Minibinder design against a DUF4248 domain-containing protein from Bacteroidales

Target sequence (possibly one domain of the protein): MQFPYTSLTKTELAQLYLPEFTAAVARRKLNVWIARNRQLTDCLQQTGYSSRLHLLTPAQVKCIVHYLGEP

Starting binder, 90 residues: SNVGEELRVMIRLIENVIEVVPELFDDIKDLAKMGKVKEARKLKKKAKKVDKKLVAFLKSSDRASPKQIKKAKKLIKEFEKLDDEVWDLQ

Predicted structure:
Amino acid sequence: MQFPYTSLTKTELAQLYLPEFTAAVARRKLNVWIARNRQLTDCLQQTGYSSRLHLLTPAQVKCIVHYLGEP
Amino acid sequence: SNVGEELRVMIRLIENVIEVVPELFDDIKDLAKMGKVKEARKLKKKAKKVDKKLVAFLKSSDRASPKQIKKAKKLIKEFEKLDDEVWDLQ
């Protein structure tokens, strides 16, 4: 596994996936991607995630990268 | 042409802003659930206006011009400002 599972803001992670968009658009696109993936949403629920949290724990980053792939 | 290429980029950006507008409305709805009802109502009106302008821009874009580029940039900035206002209330 090459991607480090460290704490990141949601905006930072979103811009790794979508460097061509502004912070606001990238963050909101990431939220949409998460909401559309039930397995990812289930993974995140176990971590205390909410869509309003701006800082992601390493466990939350791991959930996202597992189901959406490395950025 | 440079203007034509820039307009194509702006159209793609506008399309992506429109795609995420529903997610912005969800955040505004959550502000009302937090008790910020007056703020949410004002932001909802602003978001509806921005959304309408974004859609209208796509429908009216037929020929590349510096004026169309300027209009697109202004609309994107309007969305970013609206997003900042929602963010500040969360």
């Amino acid at each position: 596994m090459q991607f480090p599972y460290t704490s990141l803001t949601k905006t930072e992670l979103a811009q790794l996936y979508l460097p061509e968009f502004t912070a606001a658009v990238a963050r909101r696109k990431l939220n949409v991607w998460i909401a559309r993936n039930r397995q990812l949403t289930d993974c995140l629920q176990q971590t205390g995630y909410s869509s309003r949290l701006h800082l992601l724990t390493p466990a939350q980053v791991k959930c996202i990268v597992h189901y959406l792939g490395e950025p | 042409s440079n203007v034509g290429e820039e307009l194509r980029v702006m159209i793609r950006l506008i399309e992506n802003v429109i795609e995420v507008v529903p997610e912005l409305f969800d955040d505004i709805k959550d502000l009302a659930k937090m008790g910020k009802v007056k703020e949410a109502r004002k932001l909802k009106k602003k978001a509806k206006k921005v959304d309408k302008k974004l859609v209208a821009f796509l429908k009216s874009s037929d020929r590349a011009s510096p004026k169309q580029i300027k209009k697109a940039k202004k609309l994107i900035k309007e969305f970013e400002k609206l997003d900042d206002e929602v963010w500040d209330l969360q």

The site on the target consists of loop residues E20, F21 and T22 and helical residues A24, V25, R27, R28, K29, N31, V32 and R36. The binder meets it with helices 1 and 3. Every structure and outcome described here is computed rather than measured. Each mutant is made from the working design, the best so far, and compared with it.

What V20Q+L24V does is greatly reduce predicted binding. In the starting binder, both helix 1 residues lie against target R28, and V20 also touches target K29. The mutant cannot be placed reliably on the target. A polar glutamine and a shorter valine may cover the hydrocarbon stems of these basic residues poorly, though the two effects cannot be separated.

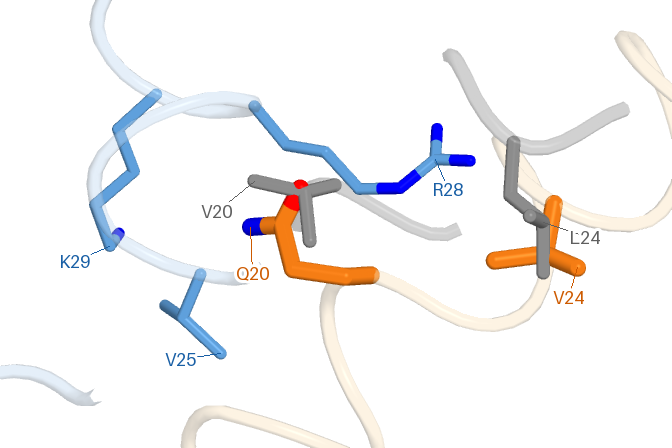
V20Q+L24V near target V25, R28 and K29, with old side chains in gray, new ones in orange and target residues in blue. In every panel, a dashed line is a polar contact in that particular model; the discussion ignores those that don't recur across predictions.

The binder is altered by N16D, and its predicted grip loosens. Binder N16, in helix 1, touches target F21 and hydrogen bonds to target K29. Aspartate touches both but lacks the bond, and a new contact from binder Q90 to target R52 does not compensate. A complementary charge is apparently worth less here than a well-placed neutral amide.

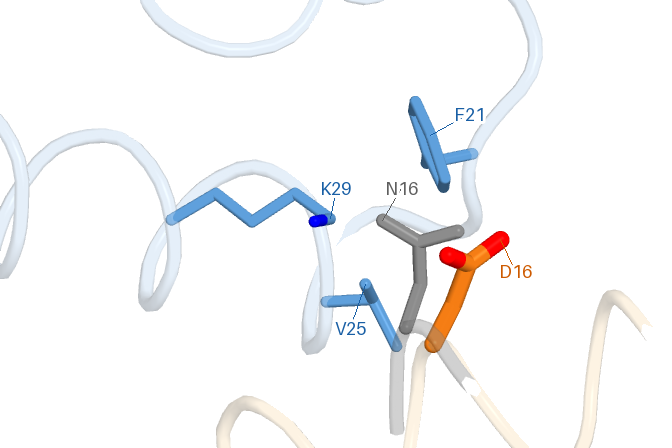
N16D beside target F21, V25 and K29.

If M10E is engineered into the binder, the target is expected to find it much the same partner. Neither methionine nor glutamate at this helix 1 position makes lasting contact with the target, which probably explains the indifference. The change is not kept.

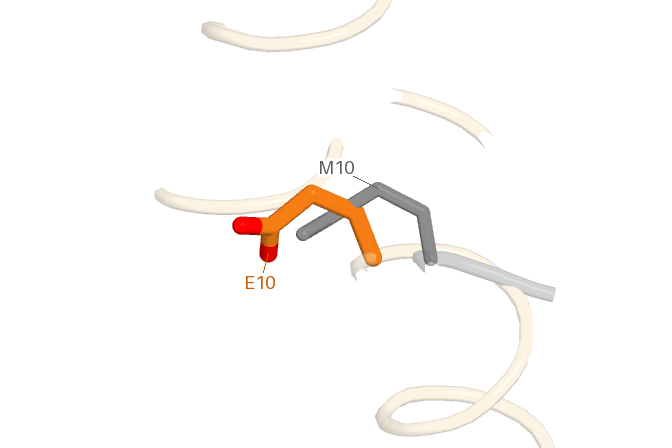
M10E, with no target residue near enough to draw.

The effect of E23A+F79N is a steep fall in predicted binding. Binder E23, in helix 1, forms a salt bridge with target R28, hydrogen bonds to N31 and rests against V32. Binder F79, in helix 3, only grazes target A24, V25 and R28. No dependable bound arrangement emerges for the mutant. Alanine cannot make the polar contacts, but losing the aromatic ring may also contribute.

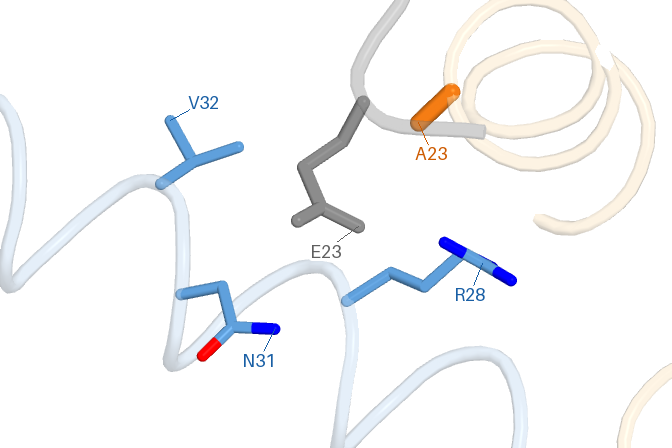
E23A beside target R28, N31 and V32.

With E19G+E23V, the binder's modelled grip becomes much looser. The pair removes the helix 1 carboxylates that bridge to target K29 and R28, respectively, and leaves the binder's placement uncertain. Lost charge pairing is a likely cause, and glycine may also destabilize the helix.

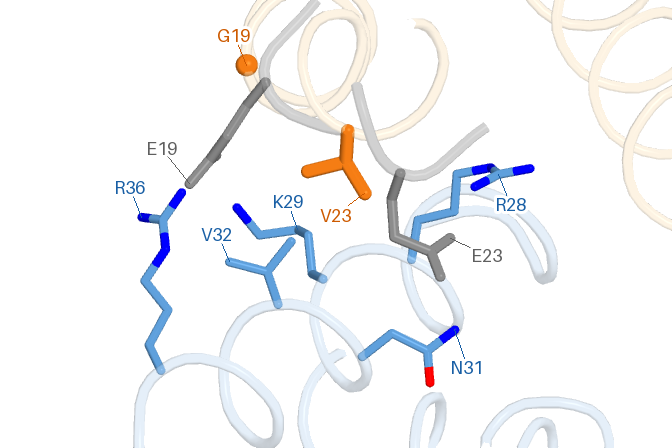
E19G+E23V among target R28, K29, N31, V32 and R36.

If D83K is introduced, the target is predicted to find the binder a far looser partner. Binder D83, in helix 3, sits against target A24 and pairs with both R27 and R28. The lysine mutant yields no trustworthy complex, plausibly because attraction to those arginines turns into repulsion.

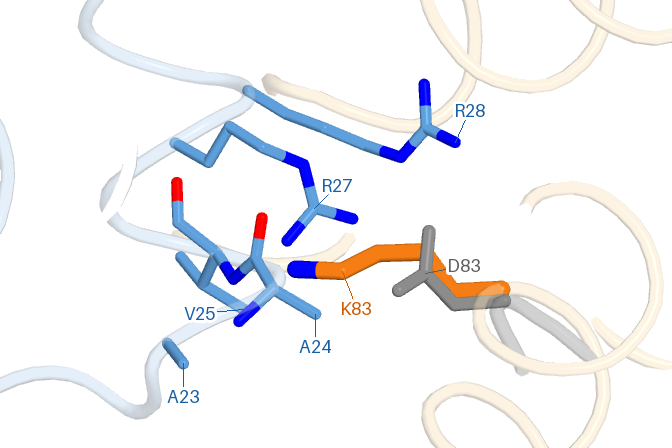
D83K laid onto the earlier design's pose, near target A24, V25, R27 and R28.

What V20G+E23Q does is sharply lower predicted binding. Glycine removes the side chain that rests on target R28 and K29, while glutamine keeps roughly the shape of binder E23 without the charge for its salt bridge to target R28. Where the mutant sits is unresolved, and either change could be responsible.

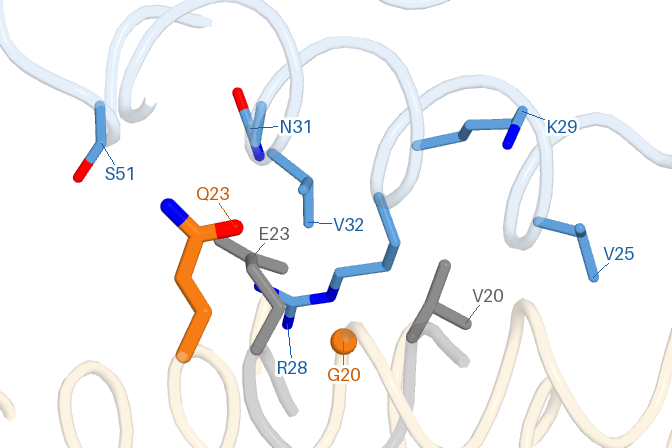
V20G+E23Q near target V25, R28, K29, N31 and V32.

Altering the binder by E23Y loosens its computed grip greatly. The glutamate's links to target R28, N31 and V32 give way to a complex too uncertain to interpret. This single change shows that binder position 23 matters in itself, presumably because a bulky neutral ring cannot stand in for a carboxylate.

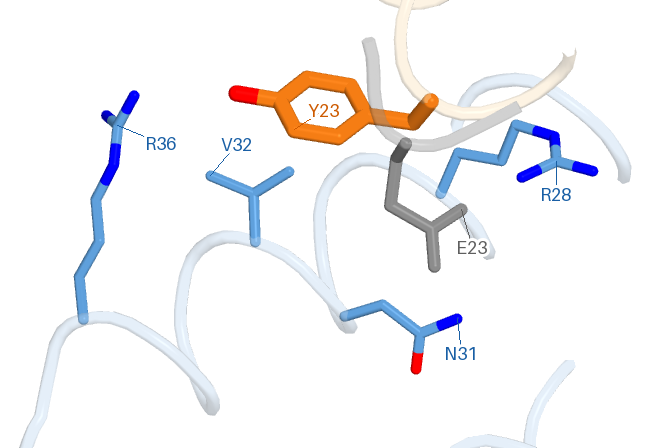
E23Y beside target R28, N31, V32 and R36.

If V50L+E80D is built in, the target is expected to find the binder a tighter partner. Binder position 50, in helix 2, has no persistent target contact before or after. In helix 3, binder D80 touches and hydrogen bonds to target T22 just as glutamate does, and binder F79 now settles against target A24. The shorter acid may let helix 3 sit closer, or leucine may adjust the binder's own packing, but neither is tested alone. Both changes enter the working design.

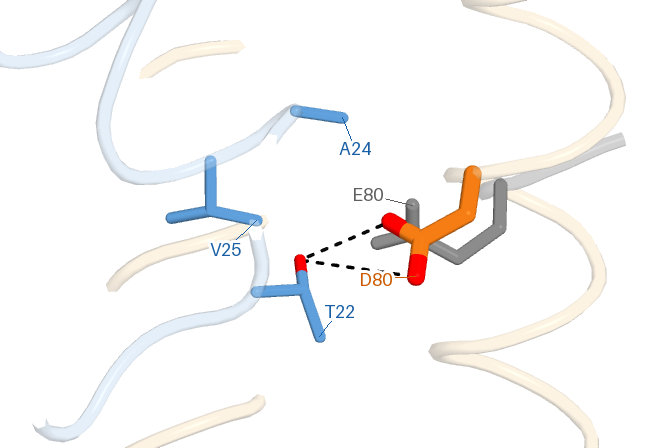
E80D beside target T22, A24 and V25.

What L13H does is boost predicted binding. Like leucine, histidine at this helix 1 position lies against target F21, and it adds a hydrogen bond to the backbone of target E20. Binder D30 also gains contact with target R52. A ring that offers both a flat face and polar atoms seems suited to the target's loop. The change is carried forward.

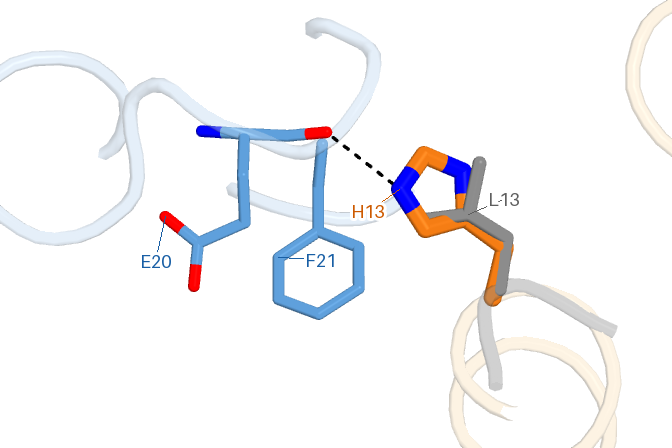
L13H beside target E20 and F21.

The binder is altered by W87M, and its predicted grip tightens. Tryptophan at this helix 3 position touches target R27 and H54, whereas methionine touches only R27. The contacts alone do not explain the gain, although a flexible chain might fit along the arginine more easily. M87 joins the working design.

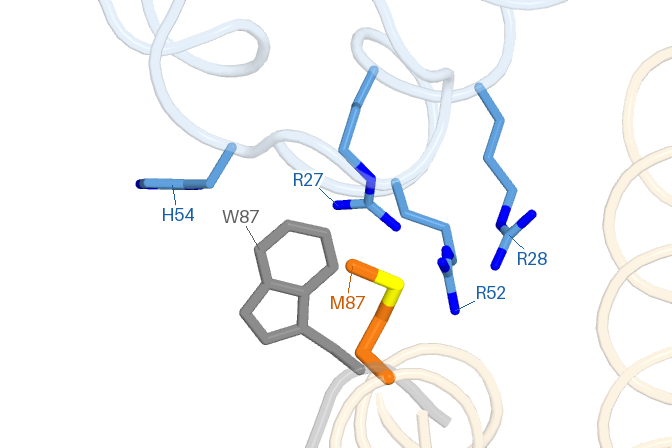
W87M near target R27, R28, R52 and H54.

With E23D in place, the target is predicted to find the binder an essentially unchanged partner. Aspartate keeps the salt bridge to target R28 and the hydrogen bond to N31, trading the packing against N31 and V32 for a backbone hydrogen bond with R28. This suggests that the carboxylate matters more than side-chain length. The working design retains E23.

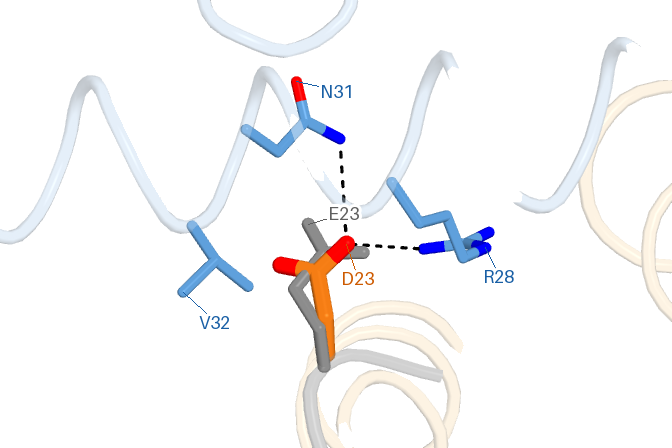
E23D beside target R28, N31 and V32.

The effect of H13V+V20E is a large drop in predicted binding. Binder V13 gives up target F21 and only brushes T22. Binder E20 lies against target V25 and R28 and forms a salt bridge with K29, but binder N16 loses its hold on that lysine, and binder E19 loses a bridge it makes to target R36 in the working design. The new ion pair may come at the expense of existing contacts.

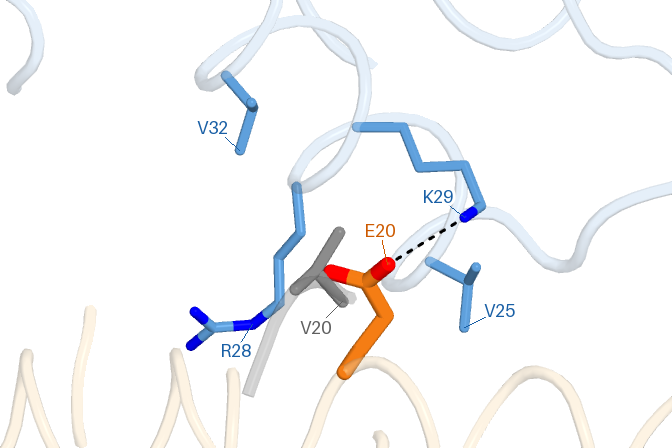
V20E, from H13V+V20E, near target V25, R28, K29 and V32.

Changing the binder by E23W loosens its modelled grip. Tryptophan still touches target V32, but the salt bridge to R28 and the hydrogen bond to N31 disappear. As with tyrosine, aromatic bulk appears to be a poor substitute for the acid.

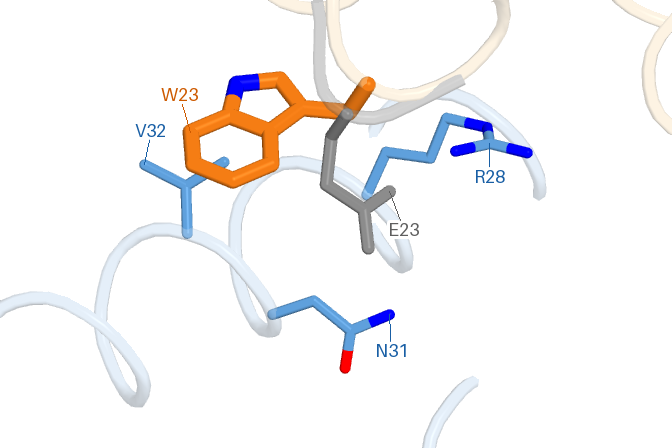
E23W beside target R28, N31 and V32.

If N16Y+E19R is engineered in, the target is expected to find the binder a much looser partner. Binder Y16 keeps contact with target F21 but not K29. Binder R19 replaces salt bridges to target K29 and R36 with a positive charge close to K29. Both changes plausibly disfavor that lysine, and their shares of the loss are unknown.

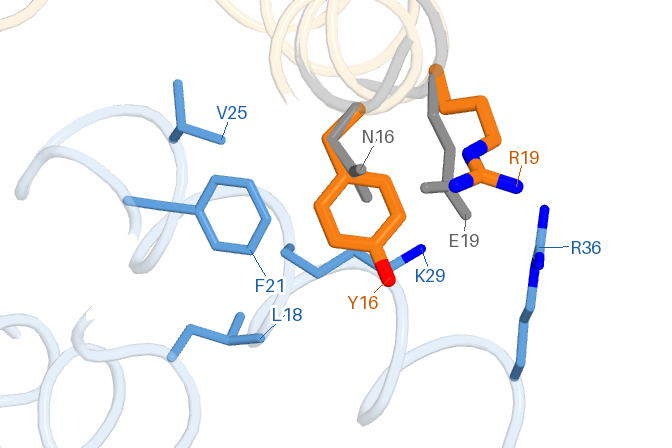
N16Y+E19R near target F21, V25, K29 and R36.

What V20E does on its own is reduce predicted binding. Where valine rests on target R28 and K29, glutamate again touches V25 and R28 and pairs with K29. The binder shifts, bringing its H13 and I76 against target T22 and its D80 into a hydrogen bond with the backbone of target A24. Meanwhile binder H13 leaves target F21, and binder N16 leaves target K29. The glutamate may be competing with N16 for the lysine. The loss is smaller than with H13V+V20E, suggesting that H13V adds a cost in that pair.

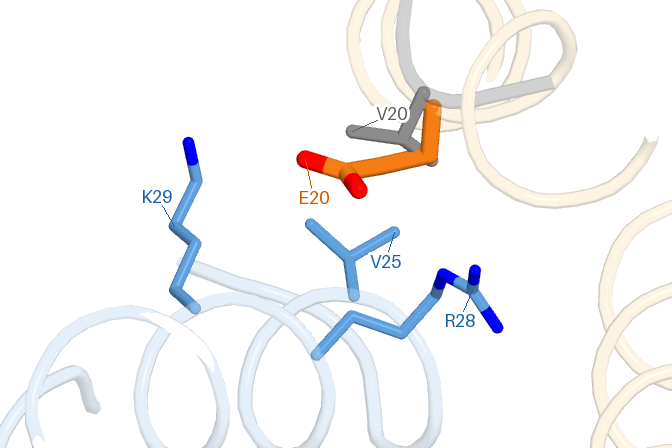
V20E near target V25, R28 and K29, with the old binder laid onto the new pose.

The best design overall carries L13H+V50L+E80D+W87M. It is predicted to bind far better than the starting binder, and its interface is modelled with confidence.

Final sequence: SNVGEELRVMIRHIENVIEVVPELFDDIKDLAKMGKVKEARKLKKKAKKLDKKLVAFLKSSDRASPKQIKKAKKLIKEFDKLDDEVMDLQ

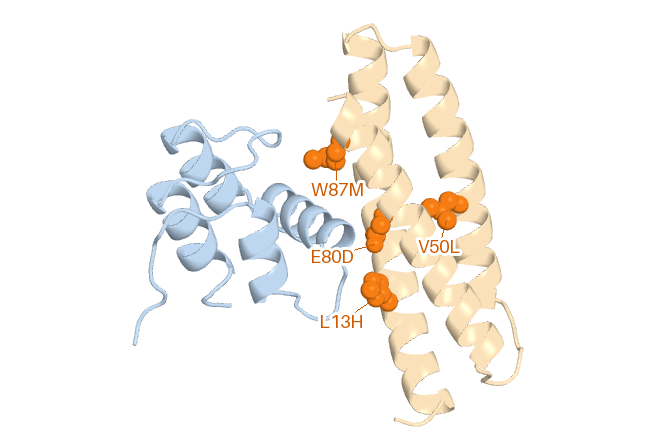
The whole final complex, with the target in pale blue, the binder in pale orange and side chains that differ from the start as orange spheres.

The predictions favor a binder that meets this basic surface with acids at particular positions. Binder E19 pairs with target K29 and R36, binder E23 and D27 with target R28, and binder D83 with target R27 and R28. Glutamate and aspartate serve about equally at binder position 23. Nonpolar side chains fill in around these charges, with binder V20 and L24 along target R28, binder F79 over target A24, V25 and R28, and binder M87, preferred to tryptophan, against target R27. Near the loop, the favored arrangement has binder H13 on target F21, the neutral amide of binder N16 bonded to target K29, and binder D80 bonded to target T22.

The predictions argue against lysine at binder position 83 and aromatic rings at 23. They also disfavor arginine at 19 and glycine at 19 or 20, though these appear only in paired changes. Extra negative charge is no general remedy: acids at binder positions 16 and 20 both weaken predicted binding, and both cost the hydrogen bond between binder position 16 and target K29.